# Fitting a nanobody to the mixed surface of an AbiEi antitoxin domain

A surface that mixes acids, nonpolar side chains and exposed backbone poses an awkward chemical problem. A binder has to cover the greasy parts without stranding a charge, and it has to replace the hydrogen bonds that polar groups lose when water is pushed aside. The target here, an AbiEi antitoxin C-terminal domain-containing protein from Coriobacteriia, offered such a surface to a 122-residue nanobody.

All structures and binding outcomes described here were computed, and none was measured in the lab.

Target sequence: MITLMTDIEKLRDVALDQYGFVTTAQAEEAGVTRHSLAALARRNRLERVAHGLYRVPQVPETQYGAFMRAVLWTGAPEAALSHDTALDAYEVCDINPTKIHVTVGKDRRISKSGGEGYVLHRQNVDPDQRAWWHGVPIVTLPCAIEQCIVSDVPTYLVRQAIEDGEQKRLLTREEAQILEGELDGRYA

Starting nanobody: QVQLQESGGGLVQAGGSLRLSCAASGTFSRIFVMGWYRQAPGKERELVASISKNRFIAYADSVKGRFTISRDNAKNTVYLQMNSLKPEDTAVYYCAVELSRSRRYGRDYDYWGQGTQVTVSS

Predicted starting complex, target first:
């Protein structure tokens, strides 16, 4: 007798490393058809959370799931948490974003509904400016601070982030000095 | 412990293609990120491409559009398809892996391969 994995078991294997979420593309790579996804969702065996994005209910929810959902929602393999969201994730200033900020590549096109909770930024991020936060792709703190300087995040928040980032050793003294100079350049 | 074995390097003419592979073996539960670095003589080691288990991907600008990273999670193997090779791609290419996200912030790889030489002649 050949032991075969069910479609829900295949989806659970994918979902364990991304807070219960699975994209349609990832499901197809795992051998689960679009038809089977729709059928599982119709039977409440799988939760549709956005176009092309599903959740396996057996995987426990965590506080980080919303951030993984945001980056997966874009469909962009280069997506990363950025800007205000990254400053909040690094816990370096009193910023309270009401939406999740995600950076995708400059040429990325996203035209689907369901992104009301997100702020999408189009910028090519160098590989050395990428990091991980609880398994979610995020930009590095120096990159996030630079992004916030360009996007007009209030000066006092950016200064908090530089100061606290250095205290927490998330920035070197040299990096902090460079970023202070860029922030001061706002007055030019 | 994790051991990384690169293969697929060699000598190729400009405009040609090579496919690098790197298989991970040893004692580990899972590999979160797999990546390729390269180092040319007299230059610093640079990240070429990386791919997470969830297929989040990064490329250096110098290789975007020419190189493609992929992975086979069942085999714990990462691949780098290198097309339209140029003499400036000549380097030792190193495989690197990161096993888990035990730290909140991470760009450091836990294990490195021995490297494989890629030489692109004009």
């Amino acid at each position: 007798m050949i032991t075969l994995m069910t479609d829900i078991e295949k989806l659970r294997d994918v979902a364990l490393d991304q807070y219960g979420f699975v994209t349609t593309a990832q499901a197809e790579e795992a051998g689960v058809t679009r038809h089977s996804l729709a059928a599982l969702a119709r039977r409440n065996r799988l939760e549709r959370v956005a176009h092309g994005l599903y959740r396996v209910p057996q995987v426990p929810e965590t506080q980080y799931g919303a951030f993984m959902r945001a980056v997966l929602w874009t469909g962009a393999p280069e997506a990363a948490l950025s800007h205000d969201t990254a400053l909040d994730a690094y816990e370096v200033c009193d910023i309270n974003p009401t939406k999740i900020h995600v950076t995708v590549g400059k040429d990325r096109r996203i035209s689907k509904s369901g992104g009301e909770g997100y702020v999408l930024h189009r910028q090519n991020v160098d590989p050395d400016q990428r990091a991980w936060w609880h398994g979610v792709p995020i930009v590095t703190l120096p990159c996030a601070i630079e992004q916030c300087i360009v996007s007009d995040v209030p000066t006092y928040l950016v200064r908090q982030a530089i100061e606290d980032g250095e205290q927490k050793r998330l920035l070197t003294r040299e990096e902090a000095q460079i970023l202070e100079g860029e922030l001061d350049g706002r007055y030019a | 412990q994790v051991q990384l074995q690169e293969s697929g390097g060699g000598l190729v003419q400009a405009g040609g293609s090579l496919r690098l592979s790197c298989a991970a073996s040893g004692t580990f539960s899972r590999i979160f990120v797999m990546g390729w670095y390269r180092q040319a003589p007299g230059k610093e080691r640079e990240l070429v491409a990386s791919i997470s288990k969830n297929r989040f991907i990064a490329y250096a600008d110098s290789v975007k559009g020419r190189f493609t990273i992929s992975r086979d999670n069942a085999k714990n193997t990462v691949y780098l398809q290198m097309n339209s090779l140029k003499p400036e791609d000549t380097a030792v290419y190193y495989c690197a892996v990161e096993l888990s996200r035990s730290r909140r912030y991470g760009r450091d790889y836990d294990y490195w391969g021995q490297g494989t030489q890629v030489t692109v002649s004009s």

Residues are numbered sequentially along each chain, without an antibody numbering scheme. Each variant made one replacement in the running best, initially the starting nanobody, and was compared with it.

## CDR2, from Asp17 to Pro77

The first variant changed the binder's Asn54 to Gly in CDR2. The asparagine had hydrogen-bonded to the target's Gln18 and the backbone of Asp17, while its own backbone bonded to Gln26. The variant was predicted to bind more weakly and was set aside. No reliable complex emerged, but glycine probably suffered from having no side-chain amide and from loosening the loop.

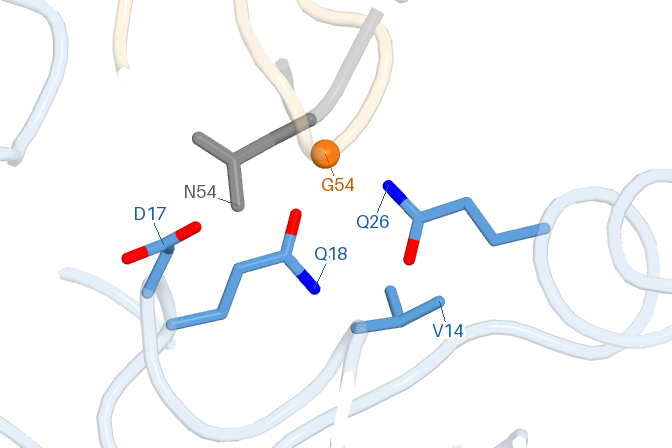
Asn54 to Gly near the target's Asp17, Gln18 and Gln26, with the old side chain gray, the new residue orange and target residues blue. Here and below, any dashes link polar atoms that lie close in one sampled model; a bond that most other predictions lack is treated as absent in the text.

Further along CDR2 came Ile57 to Leu. The isoleucine had rested on the target's Pro77 and shared a backbone hydrogen bond with it. Predicted binding was about the same, so Ile57 stayed. Leucine kept both interactions, which suggests that the side chain's branching mattered little here.

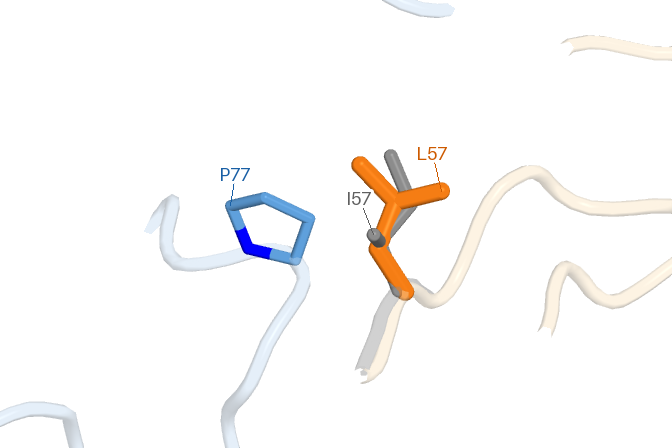
Ile57 to Leu beside the target's Pro77.

Next door, the binder's Phe56 was changed to Thr. Its ring had nestled among the target's helical Met68, Val71 and Leu72, along with Pro77, Trp132 and Pro137. This variant was predicted to bind far more weakly and was dropped. Its placement was uncertain, though a small, polar threonine would be expected to leave much of that nonpolar patch uncovered.

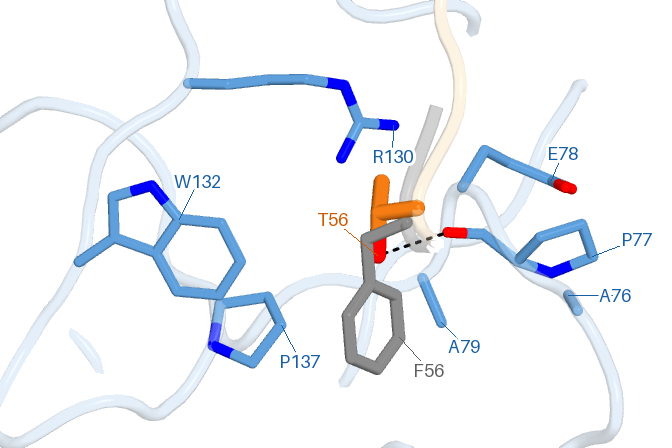
Phe56 to Thr, with the target's Pro77, Arg130, Trp132 and Pro137 among the residues drawn.

## Near Tyr90, Pro127 and Gly135

In CDR3, the replacement was Arg104 to Leu. The arginine had formed a salt bridge with the target's Glu91. The variant was predicted to bind more tightly and became the running best. Leu104 settled against the target's Tyr90 and Leu170, while the binder's Tyr105 lost its hydrogen bond to the Tyr90 backbone. Covering nonpolar surface apparently outweighed those polar interactions, perhaps because a salt bridge gains little when water competes for both charges.

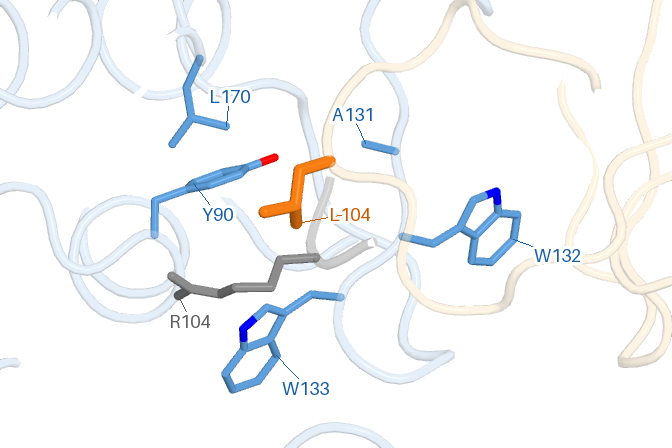
Arg104 to Leu near the target's Tyr90, Trp133 and Leu170, with the old binder laid onto the new pose.

With Leu104 in place, the next variant took the binder's Ala58 to Arg. This CDR2 alanine had sat against Pro127 in a target loop. Much weaker binding was predicted, and the alanine was retained. The modelling did not settle on an arrangement, but a long, charged side chain may have lacked room where a methyl group had fitted.

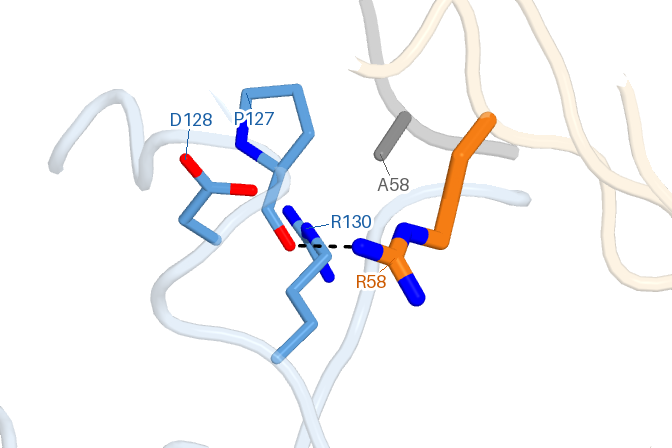
Ala58 to Arg beside the target's Pro127, Asp128 and Arg130.

Another CDR3 replacement was Arg101 to Leu. In the running best, this arginine hydrogen-bonded to the backbone of the target's Asp17, lay against Gly135 and made a backbone hydrogen bond with it. The variant was predicted to bind more weakly and was not kept. Without a dependable structure the cause is an inference: leucine's side chain cannot donate the hydrogen bond to Asp17. Unlike Arg104, this arginine seemed to be worth its polarity.

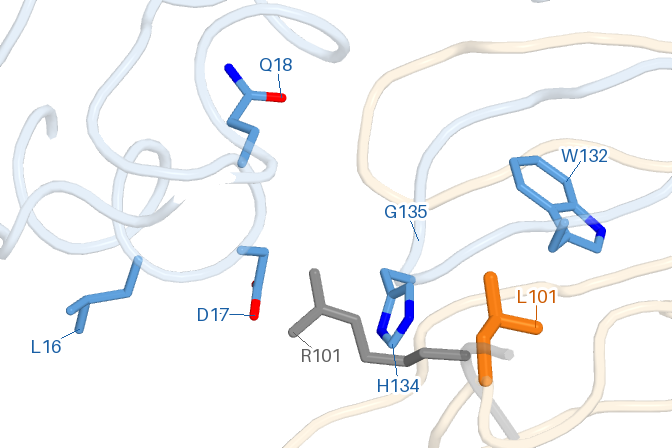
Arg101 to Leu near the target's Asp17, Gln18, His134 and Gly135.

## The nonpolar patch under CDR2

Back at position 56, the binder's Phe56 was changed to Leu. The ring still occupied the patch between the target's Met68, Leu72, Pro77 and Trp132. Predicted binding fell sharply, and the running best stood. The complex could not be modelled with confidence, but since leucine is also nonpolar, greasiness alone appeared insufficient.

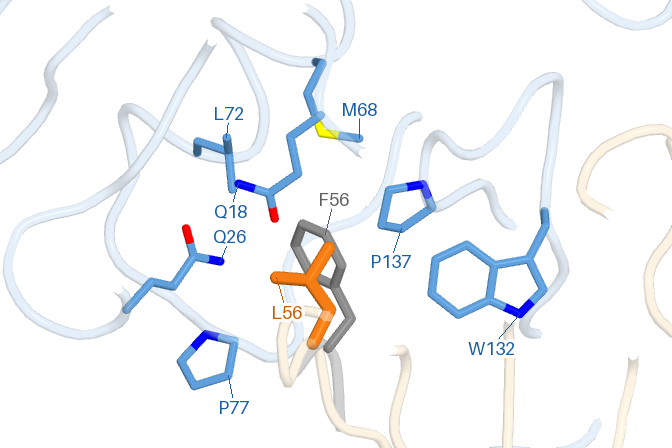
Phe56 to Leu among the target's Met68, Leu72, Pro77, Trp132 and Pro137.

The same position then went from Phe56 to Ile, offering a side chain branched close to the backbone to the target residues around the ring. This too was predicted to bind far more weakly, gave no trustworthy structure and was discarded. Threonine, leucine and isoleucine are all smaller than phenylalanine and none is flat, so the patch probably needed the ring's reach, its shape or both.

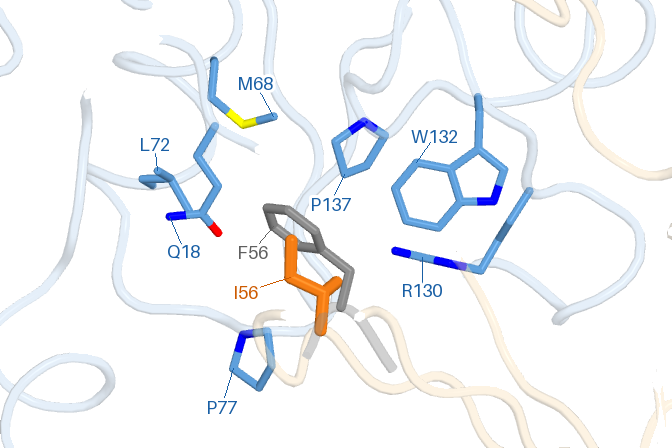
Phe56 to Ile with the target's Met68, Leu72, Pro77, Trp132 and Pro137.

## Around Trp132 and the edges of the site

In CDR3, the binder's Ser102 was changed to Gly. The serine had only grazed the target's stretch from Trp132 to Gly135. Predicted binding was essentially unchanged, and serine stayed. Glycine just brushed Trp132 and His134, so the serine hydroxyl had probably been contributing little.

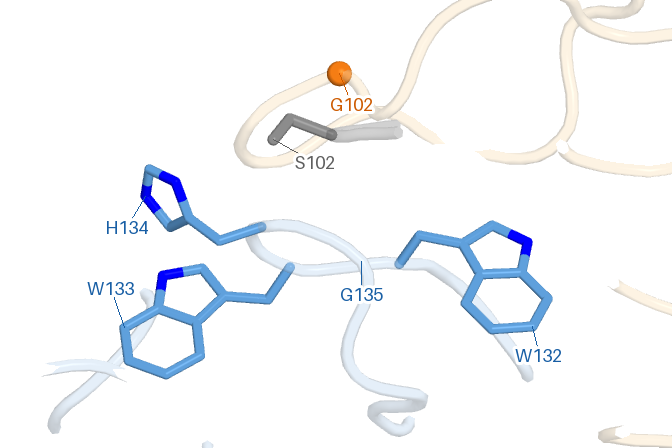
Ser102 to Gly beside the target's Trp132, Trp133, His134 and Gly135.

The following variant changed the binder's Ala58 to Leu, again at the contact with the target's Pro127. It was predicted to bind much more weakly and was not carried forward. Its position on the target was unresolved. Because a charged and a nonpolar replacement had both fared badly, bulk was the likelier problem.

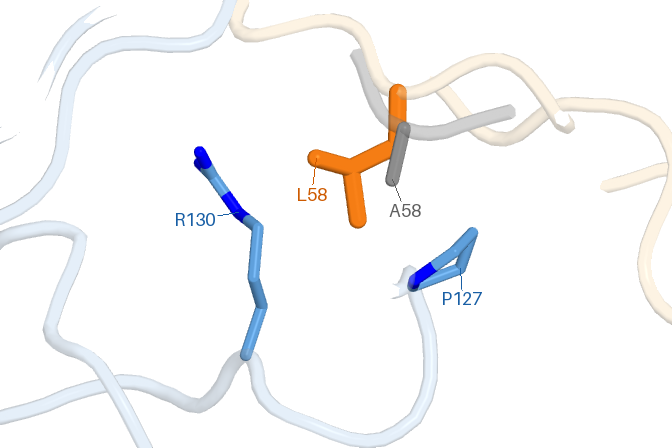
Ala58 to Leu next to the target's Pro127 and Arg130.

In CDR1 came Phe32 to Asn. The phenylalanine had lain across the target's Trp132 and Gly135. The prediction was for far weaker binding, so the ring remained. No convincing complex was found, but a small amide would be a poor substitute for an aromatic face against tryptophan.

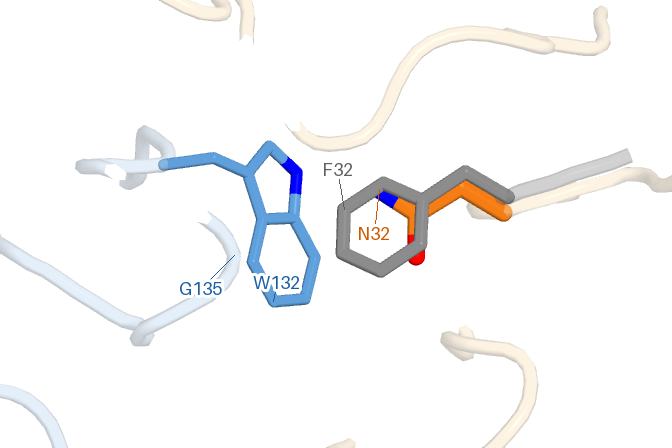
Phe32 to Asn by the target's Trp132 and Gly135.

The binder's Arg55 was then changed to Val. This CDR2 arginine had leaned on Glu29 in a target helix and formed a salt bridge with it. The variant was predicted to bind far more weakly and was dropped. Its geometry was uncertain, though valine presumably lacked both the charge and the length to engage the glutamate.

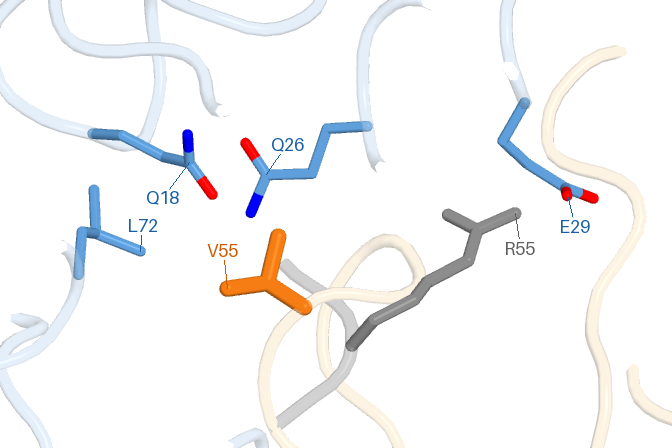
Arg55 to Val near the target's Gln18, Gln26, Glu29 and Leu72.

Also in CDR2, Ser52 was changed to Phe. The serine had been tucked against the target's Trp132. Predicted binding weakened greatly, and Ser52 was kept. The variant could not be placed reliably. With the binder's Phe32, Val33 and Phe56 already around that tryptophan, there may have been no space for another ring.

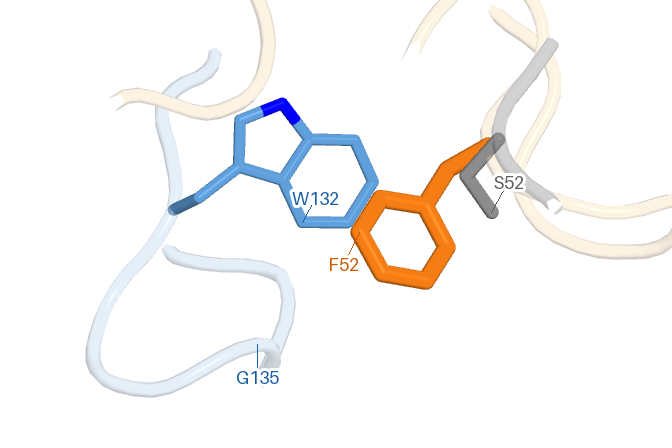
Ser52 to Phe near the target's Trp132 and Gly135, with the variant laid onto the earlier design's pose.

## CDR3 along the Trp133 strand

The binder's Leu104 was changed to Phe, at the spot where leucine touched the target's Tyr90 and Leu170. The variant was predicted to bind about as tightly, so leucine stayed. Phe104 also reached the target's Ala89 and Trp133 and made a backbone hydrogen bond with Trp132. Elsewhere, the binder's Arg103 gained a salt bridge with the target's Glu91, while Tyr105 lost contact with Leu170. The gains and the loss may have cancelled, with either nonpolar side chain serving adequately.

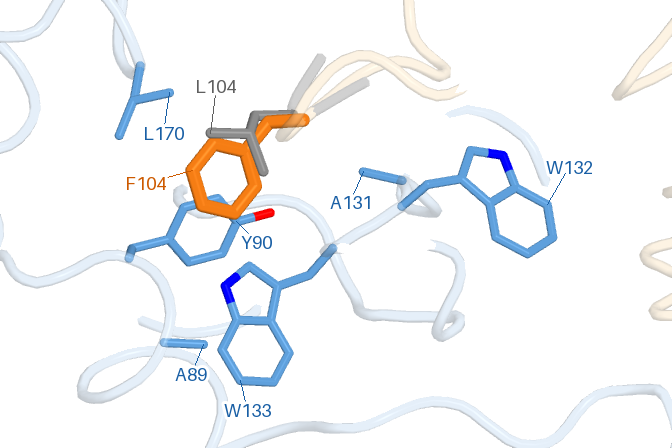
Leu104 to Phe among the target's Ala89, Tyr90, Trp132, Trp133 and Leu170.

Two positions earlier came Ser102 to Asn, where the binder's serine had only skimmed the target's Trp132 to Gly135. This variant was predicted to bind far more tightly and became the running best. Asn102 hydrogen-bonded to the backbone of the target's His134, and the binder's framework Lys64 gained a hydrogen bond to the target's Asn124. The amide probably reached a partner that neither serine nor glycine could. The distant new bond suggests that the whole fit also adjusted, so the local one may not explain the entire gain.

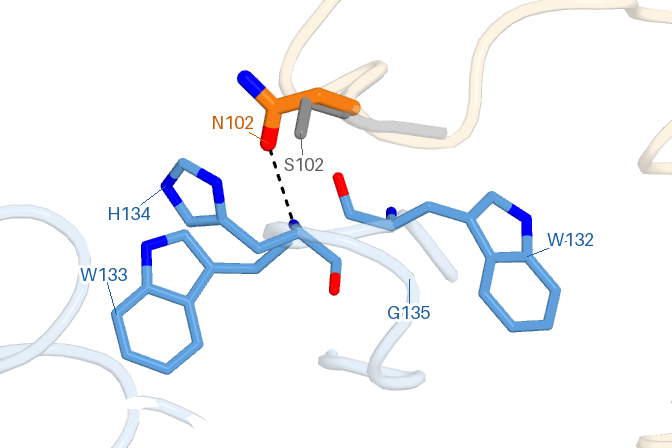
Ser102 to Asn beside the target's Trp132, Trp133, His134 and Gly135.

## What the predictions favor on this target

The best design overall carried Arg104 to Leu and Ser102 to Asn. It was predicted to bind far more tightly than the starting nanobody, with a confidently modelled interface.

Final nanobody: QVQLQESGGGLVQAGGSLRLSCAASGTFSRIFVMGWYRQAPGKERELVASISKNRFIAYADSVKGRFTISRDNAKNTVYLQMNSLKPEDTAVYYCAVELSRNRLYGRDYDYWGQGTQVTVSS

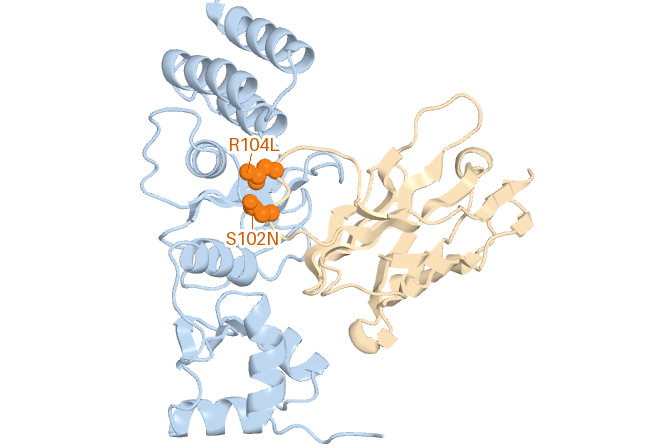
The whole final complex, with the target pale blue, the binder pale orange and the side chains that differ from the start as orange spheres.

The predictions favor an aromatic core: the binder's Phe56 in the patch between the target's Met68, Leu72, Pro77 and Trp132, and its Phe32 over Trp132 and Gly135. They also favor a nonpolar side chain at binder position 104, where leucine and phenylalanine did about equally well against the target's Tyr90 and Leu170. At position 57, isoleucine or leucine suited the target's Pro77.

Around that core, they favor polar side chains with specific partners on the target: Asn54 with Gln18, Arg55 with Glu29, Arg101 with the Asp17 backbone and Asn102 with the His134 backbone. The changes to avoid, as modelled, are shrinking either core ring, stripping the polar groups from those side chains, and adding bulk at Ser52 or Ala58, where the binder already sits close to the target.